# An Antibody Interface on the Acidic Helices of KDPGal Aldolase

E172 was the most distinctive residue of this site: an acidic helix residue of the target, flanked by E173 and close to the chain's last residues, Y208, Y209 and D210. More acid, from E5, D8 and E9, lay on a second helical stretch. The target was 2-dehydro-3-deoxy-6-phosphogalactonate aldolase from Campylobacterales, and the binder was an antibody Fv. Poses and outcomes alike were computed, not measured: each change in binding reflects how a structure prediction model rated that variant's interface.

Target sequence: MNYNEVLDETRLIAILRGITPSEILGVAKILVKSGFKIIEVPLNSPDAFKSIKMLVDEYKNDKDIFIGAGTVCTVKDVETLKETGASLVISPNVDAEVIKRSRELNLISSPGFLTPSEAYIAIKAGAHSLKLFPFKRFGIGYYNDIKVIIPKEYPLVVVGGVDEENISTLLEEGVEYFGLGSSLYKPSMDLGLLKTKADFFVKAIKNYYD

Starting heavy-chain and light-chain sequences: VH: QVQLQHSGGGLEQPGGSLRISCAASGFTFKNSGFSWVRQAPGKGLQWVSTINMKDGTTHYADSVRGRFTVSRDTSKNMVYLQMNSLRVEDTALYYCVKHRGRKFFWGQGTLVTVSS VL: DIQMTQSPATLSVSPGETVTLSCRASQSVRRDVAWYRHKAGQAPMILVSGGRKLRSGAPARFSGSGYGTEFTLTITSLQSEDFAVYYCLQYFNPELTFGQGTKVEVK

A model of the two together, with the target as the first chain:
Amino acid sequence: MNYNEVLDETRLIAILRGITPSEILGVAKILVKSGFKIIEVPLNSPDAFKSIKMLVDEYKNDKDIFIGAGTVCTVKDVETLKETGASLVISPNVDAEVIKRSRELNLISSPGFLTPSEAYIAIKAGAHSLKLFPFKRFGIGYYNDIKVIIPKEYPLVVVGGVDEENISTLLEEGVEYFGLGSSLYKPSMDLGLLKTKADFFVKAIKNYYD
Amino acid sequence: QVQLQHSGGGLEQPGGSLRISCAASGFTFKNSGFSWVRQAPGKGLQWVSTINMKDGTTHYADSVRGRFTVSRDTSKNMVYLQMNSLRVEDTALYYCVKHRGRKFFWGQGTLVTVSS
Amino acid sequence: DIQMTQSPATLSVSPGETVTLSCRASQSVRRDVAWYRHKAGQAPMILVSGGRKLRSGAPARFSGSGYGTEFTLTITSLQSEDFAVYYCLQYFNPELTFGQGTKVEVK
């Protein structure tokens, strides 16, 4: 499956902010076993490109697993990410040069935005999906207003403040795709707890759609 | 379990009016679509209208636009189709369909016959 | 409006055969396609939704595939109750467009 098909299937992106290379494979194994297929390592994590390279090497034979970096803010970071073999560029902002470079290198681009103008700049630059970030501070009312003017072929991923307490309500309100950060993963987290949280979020998606 | 129960239907003359309804049980109406789908004798399935239960937005097939009105009563868990200016080609078995994501629930259907 | 075009219009086959039905959307509907089996005098029975998700109560011999504009329904080892009309439906937008149907009949 391509990225859009996998995103439509799972509706979840795991955001592993602060993860170390010593933790990455153990954490990823649990996430993949629970049903996650899209994994992001933010570049402000310790030795992030090493962790990303380890993920790429571990999952290179699984065509449905997408490995990417988050907090990708410069063209140089896009080029470094390409060298790891990762395929997914996630940014907190819209920078047309970062998006265009991602596309030149045949990488998937998912920039963060807040406003209609930013969304359309990202679309024109070649983004594959859009990240509404930060979501919690603006809430469901803003999401509903902005969704109306975004073409349907561009998945709108909400990031910020999604947790076990609110994901079912957000689904009922029409939110379709979620990036999960600290509610899913924190550095040095007990792996049993991680499994419980990962299973919870995957089940919430399945209960709603299936 | 979600259950959809039809009421109304019957025989009417061209130019007349009918109101058909669909009662829902076993679910909340939030963030779901209710659609009317009909099948005329010897024909395929034809979508008629949809109402979004969250915001009340309505959509109509071109063949019924301006003549049919879909509405809801969330306090009674009811969806209605008001059919005005009826034509012979509106003769069909009318189904209500509740849908959300990959989930679809169909009522048993109610027959509307339009003839002189 | 999104148009759904089914092919073939009619399929004459014997019990036990494997058949594939096709549905083409006029524009991308992502995975938002459902397949129905409809026998005269009965309500339509959902088989697959989300392009490939077998629904509860649908026999395991049914499978769906596709994304975007091209979708298929496959019936392995066709049974006597499978001689019916099959419809694809897009639900990507609120205008739930059906295909014109494929009639599967005994050879």

Residues are numbered sequentially along each chain as shown. The starting design met the acidic surface with basic side chains. Heavy-chain K30 and K54 formed salt bridges with target E173, heavy-chain R100 with E172 and heavy-chain R102 with D210. On the other side, light-chain R30 and R31 paired with target D8 and E9.

## CDR-H1 and the light-chain arginines

The first mutant carried the heavy-chain substitution F29Y in CDR-H1, next to K30. Predicted binding was improved, and Y29 entered the working design. F29 had made no steady contact with the target, whereas Y29 just reached E172. The tyrosine hydroxyl probably suited this polar, acidic edge better than a bare ring. The gain came even though heavy-chain N31 lost a hydrogen bond to target Y208.

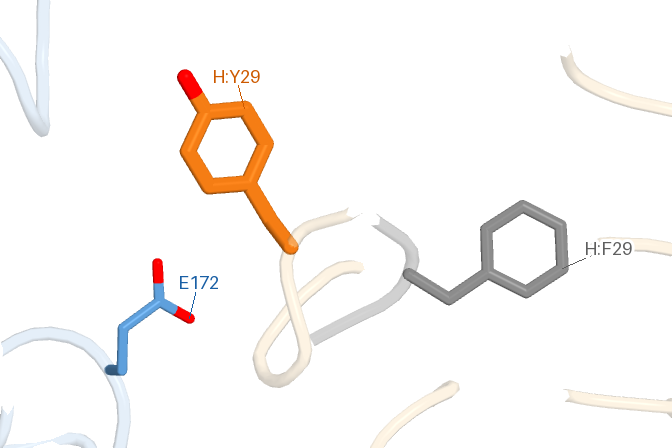
Heavy-chain F29Y near target E172, with the old side chain in gray, the new one in orange and the target in blue; the old binder is laid onto the new pose. Dashes in these pictures mark polar contacts in a single prediction; a bond that most other predictions lack is treated as absent in the text.

The next mutant combined heavy-chain Y29F with light-chain R55Y, the latter in CDR-L2 near target D210. It ranked worse than the working design, which was kept. F29 still grazed E172, but Y55 lost the slight contact R55 had made with D210. Light-chain K53 gained a salt bridge with E9, while heavy-chain K103 lost its hydrogen bond to the backbone of N207. Losing a hydroxyl at one site and a positive charge at the other may both have mattered; the pair could not be separated.

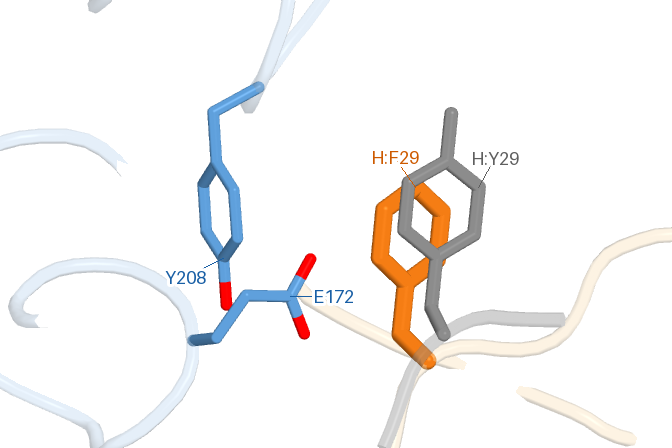
Heavy-chain Y29F, with target residues E172 and Y208 drawn.

Heavy-chain G101A, at the tip of CDR-H3, was then paired with light-chain R30Y in CDR-L1. Predicted binding was greatly reduced, and neither substitution was retained. R30 had bridged to target D8 and hydrogen-bonded to Y177 and to the backbone of K152; neither new side chain could be placed with confidence. Tyrosine cannot replace arginine's positive charge beside D8, a likely part of the loss, though this mutant alone did not say which substitution was responsible.

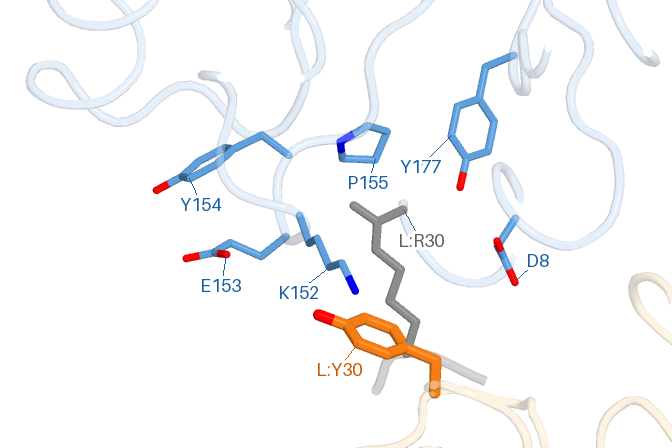
Light-chain R30Y, with target residues D8, K152, E153, Y154, P155 and Y177 drawn.

At heavy-chain position 29, Y29R put a positive charge near E172. The mutant came out behind in the prediction, so Y29 stayed. Opposite charge might have been expected to help, but the arginine had no reliably modelled position, and the marginal contact of Y29 was gone. A long, flexible side chain was perhaps harder to settle here than an aromatic one.

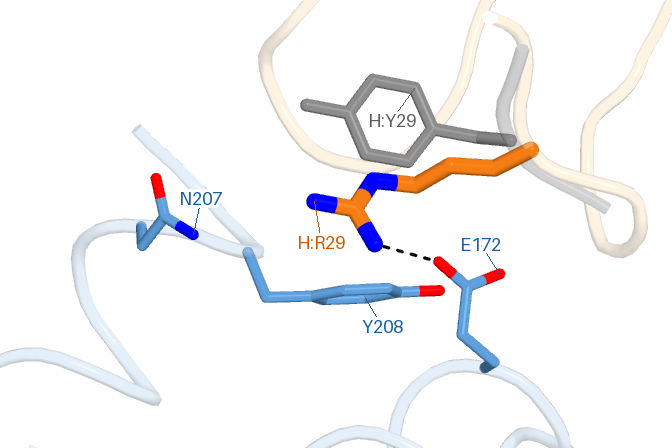
Heavy-chain Y29R, with target residues E172, N207 and Y208 drawn.

## The tip of CDR-H3

Heavy-chain G101A was next made by itself. It was expected to enhance affinity, and A101 joined the working design. G101 had only grazed target Y209; the alanine methyl packed against both Y208 and Y209, a small nonpolar group suited to two aromatic neighbors. Because the same substitution had ranked far worse alongside light-chain R30Y, the loss of R30 became the likely cause of that earlier drop, at least with A101 present.

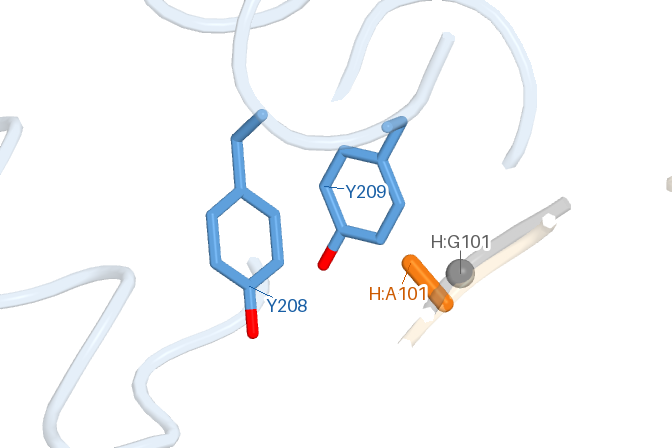
Heavy-chain G101A, with target residues Y208 and Y209 drawn.

One residue along, the heavy-chain substitution R102Y replaced a basic side chain with an aromatic one. Predicted binding was stronger, and Y102 was carried forward. R102 had formed a salt bridge with target D210 but also sat close to R11, which has the same charge. Y102 gave up the salt bridge, kept its packing on Y209 and added a backbone-to-backbone hydrogen bond with that residue. Relief from the repulsion near R11 may have outweighed the lost ion pair.

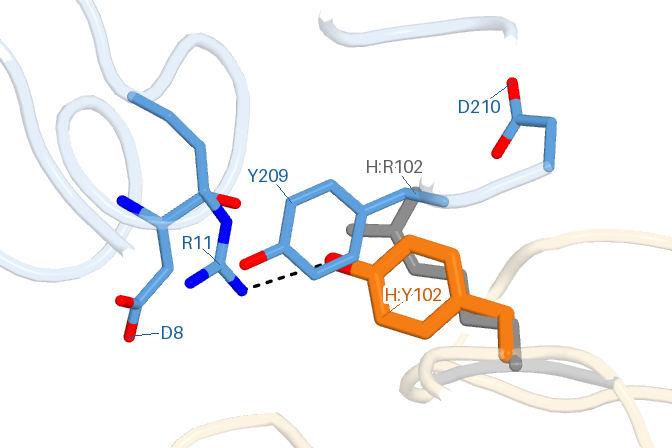
Heavy-chain R102Y, with target residues D8, R11, Y209 and D210 drawn.

Heavy-chain A101Y tested a much larger side chain at the tip. It ranked far worse, and A101 was kept. Y101 still packed on Y208 and Y209, so the local contact survived. The damage appeared in CDR-H1, where K30 lost its salt bridge with E173 and N31 lost its packing and a backbone hydrogen bond to E172. The added bulk probably pushed the heavy chain out of its earlier fit.

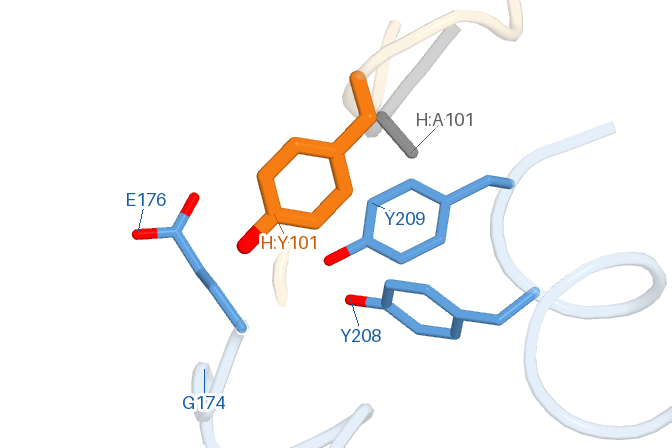
Heavy-chain A101Y, with target residues G174, E176, Y208 and Y209 drawn.

## The light-chain edge and CDR-H1

Light-chain K53R, in CDR-L2, exchanged one basic residue for another. Predicted binding was weaker, and K53 remained. On paper the arginine did more: K53 had bridged to target E9, while R53 bridged to both E9 and D210. Yet heavy-chain K103 lost a hydrogen bond to the backbone of Y208, and light-chain R31 moved close to the like-charged R11. The contacts do not settle why the balance was unfavorable.

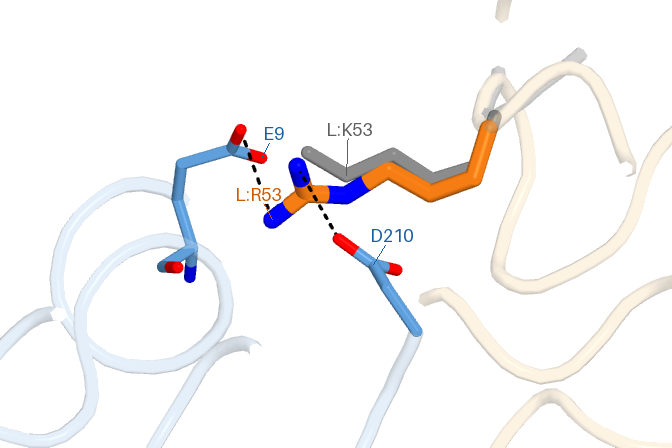
Light-chain K53R, with target residues E9 and D210 drawn.

Heavy-chain Y29T then put a small polar side chain beside E172. Affinity was expected to be reduced, so the substitution was dropped. T29 made the same marginal contact as Y29, but the K30 salt bridge with E173 and the N31 packing on E172 disappeared. Threonine keeps a hydroxyl but has no aromatic ring, and that missing bulk may have left the loop less well supported.

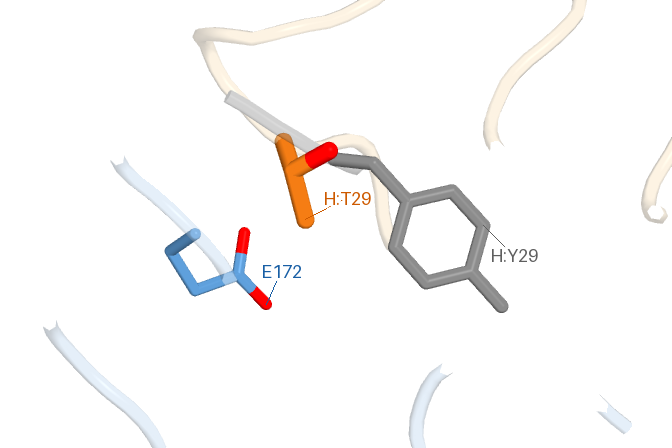
Heavy-chain Y29T, with target residue E172 drawn.

## CDR-H2 and CDR-L3

Two substitutions came together next: heavy-chain N52L in CDR-H2 and light-chain F92W in CDR-L3. The mutant ranked better, and both entered the working design. Position 52 had no steady target contact before or after. W92 kept the packing and the backbone hydrogen bond that F92 had made with K152. Elsewhere, heavy-chain K30 packed on E173 and K54 gained a hydrogen bond to N144. The larger aromatic surface of tryptophan may have helped over K152, but neither substitution was tested alone, so the credit stays shared.

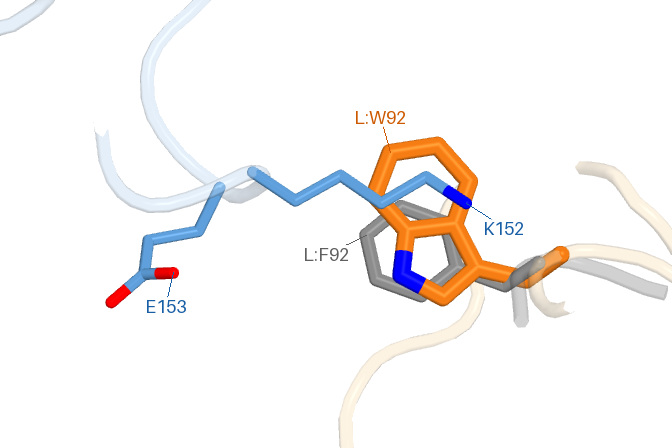
Light-chain F92W, with target residues K152 and E153 drawn.

Heavy-chain K54Y, also in CDR-H2, removed a positive charge facing E173. The mutant fell behind the working design, and K54 was retained. K54 had hydrogen-bonded to N144 and to the backbone of E173; Y54 held only the first. Y102 picked up a hydrogen bond to target R11 but lost its backbone pairing with Y209. Without a positive charge, tyrosine was probably a poorer partner for this acidic helix end.

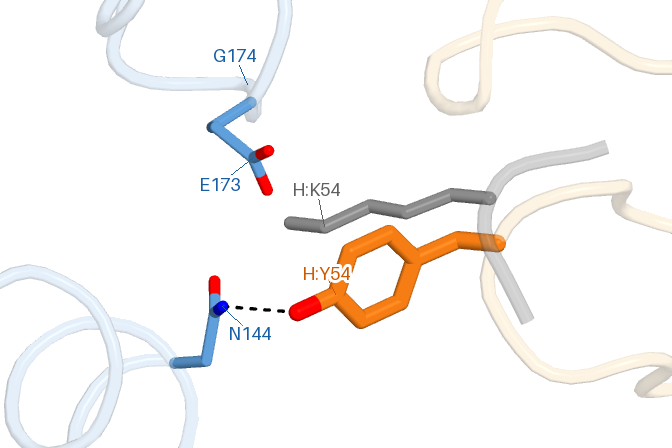
Heavy-chain K54Y, with target residues N144, E173 and G174 drawn.

Heavy-chain K54R restored the charge in a bulkier form. It too ranked worse, leaving K54 in place. R54 packed on E173, bridged to it and bonded to its backbone, but lost N144. Heavy-chain N31 also lost its backbone pairing with E172. Lysine's slimmer end may have let it serve both N144 and E173, which neither replacement managed.

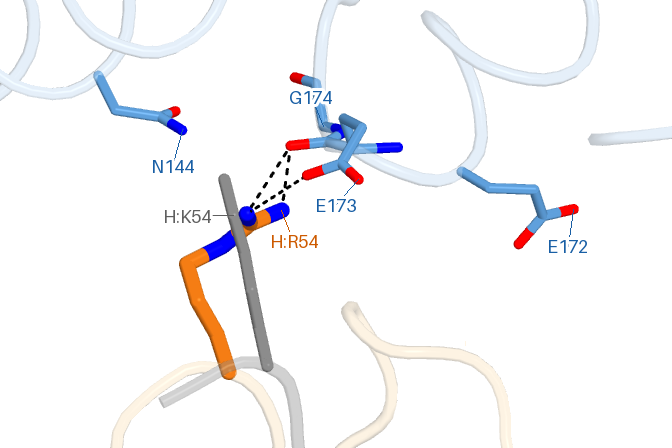
Heavy-chain K54R, with target residues N144, E172, E173 and G174 drawn.

## CDR-H3 and CDR-H1 at the helix end

Heavy-chain A101F offered an aromatic ring without tyrosine's hydroxyl. Predicted binding was far weaker, and A101 stayed. F101 packed on Y208 and Y209, as A101 had, but N31 lost its packing and its backbone hydrogen bonds to E172. Since phenylalanine and tyrosine both failed in the prediction, size rather than the hydroxyl was the likelier problem.

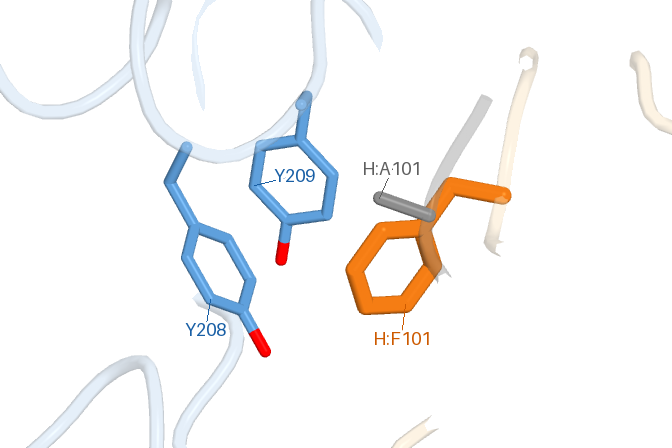
Heavy-chain A101F, with target residues Y208 and Y209 drawn.

Heavy-chain Y29T was modelled again, now in the background containing L52 and W92. Once more it ranked worse, and Y29 was kept. T29 still brushed E172, while K30 lost its packing on E173 and both K30 and N31 lost backbone hydrogen bonds to E172. The repeat strengthened the inference that a small side chain supports this loop poorly.

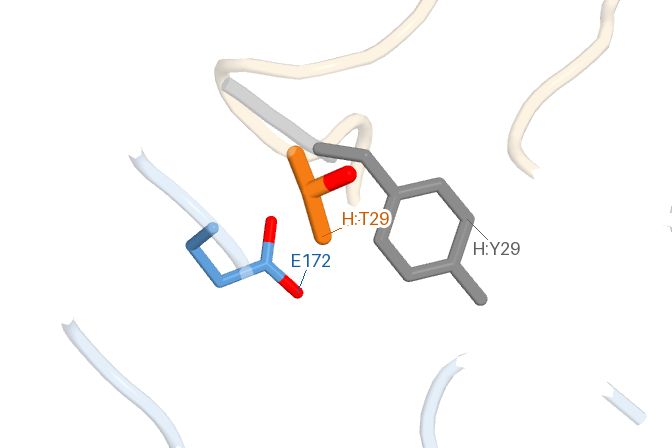
Heavy-chain Y29T in the later background, with target residue E172 drawn.

## The overall best design

The best design carried heavy-chain F29Y, N52L, G101A and R102Y with light-chain F92W, and was predicted to bind far better than the start.

Best heavy-chain and light-chain sequences: VH: QVQLQHSGGGLEQPGGSLRISCAASGFTYKNSGFSWVRQAPGKGLQWVSTILMKDGTTHYADSVRGRFTVSRDTSKNMVYLQMNSLRVEDTALYYCVKHRAYKFFWGQGTLVTVSS VL: DIQMTQSPATLSVSPGETVTLSCRASQSVRRDVAWYRHKAGQAPMILVSGGRKLRSGAPARFSGSGYGTEFTLTITSLQSEDFAVYYCLQYWNPELTFGQGTKVEVK

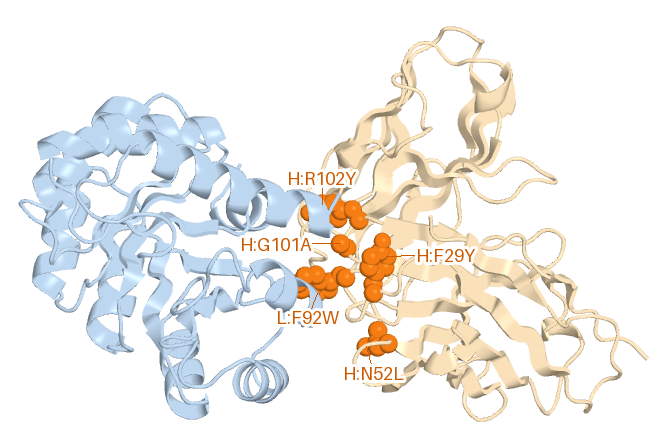
The whole complex, with the target in pale blue, the binder in pale orange and the side chains that differ from the start as orange spheres.

## What this target wants from a binder

The predictions favored a basic rim around a compact aromatic contact. At the E172–E173 helix end, heavy-chain K30, N31 and R100 carried much of the modelled interface, though none was varied. Position 54 favored lysine over both arginine and tyrosine. Position 29 favored tyrosine; phenylalanine, arginine and threonine all ranked lower, although the return to phenylalanine was coupled to light-chain R55Y.

Against Y208 and Y209, position 101 favored alanine: glycine offered too little contact, while phenylalanine and tyrosine appeared too large. Tyrosine was preferred to arginine at position 102, near R11. On the light chain, the positive charge of R30 beside D8 appeared important, and K53 was favored over arginine near E9. W92 over K152 was promising, but its benefit could not be separated from that of heavy-chain L52.

The predictions therefore advise against bulk at position 101, against removing the basic residues that face the acidic helices, and against assuming that extra charge or an extra salt bridge will help. A substitution could keep its own contacts and still weaken the predicted interface by disturbing its neighbors.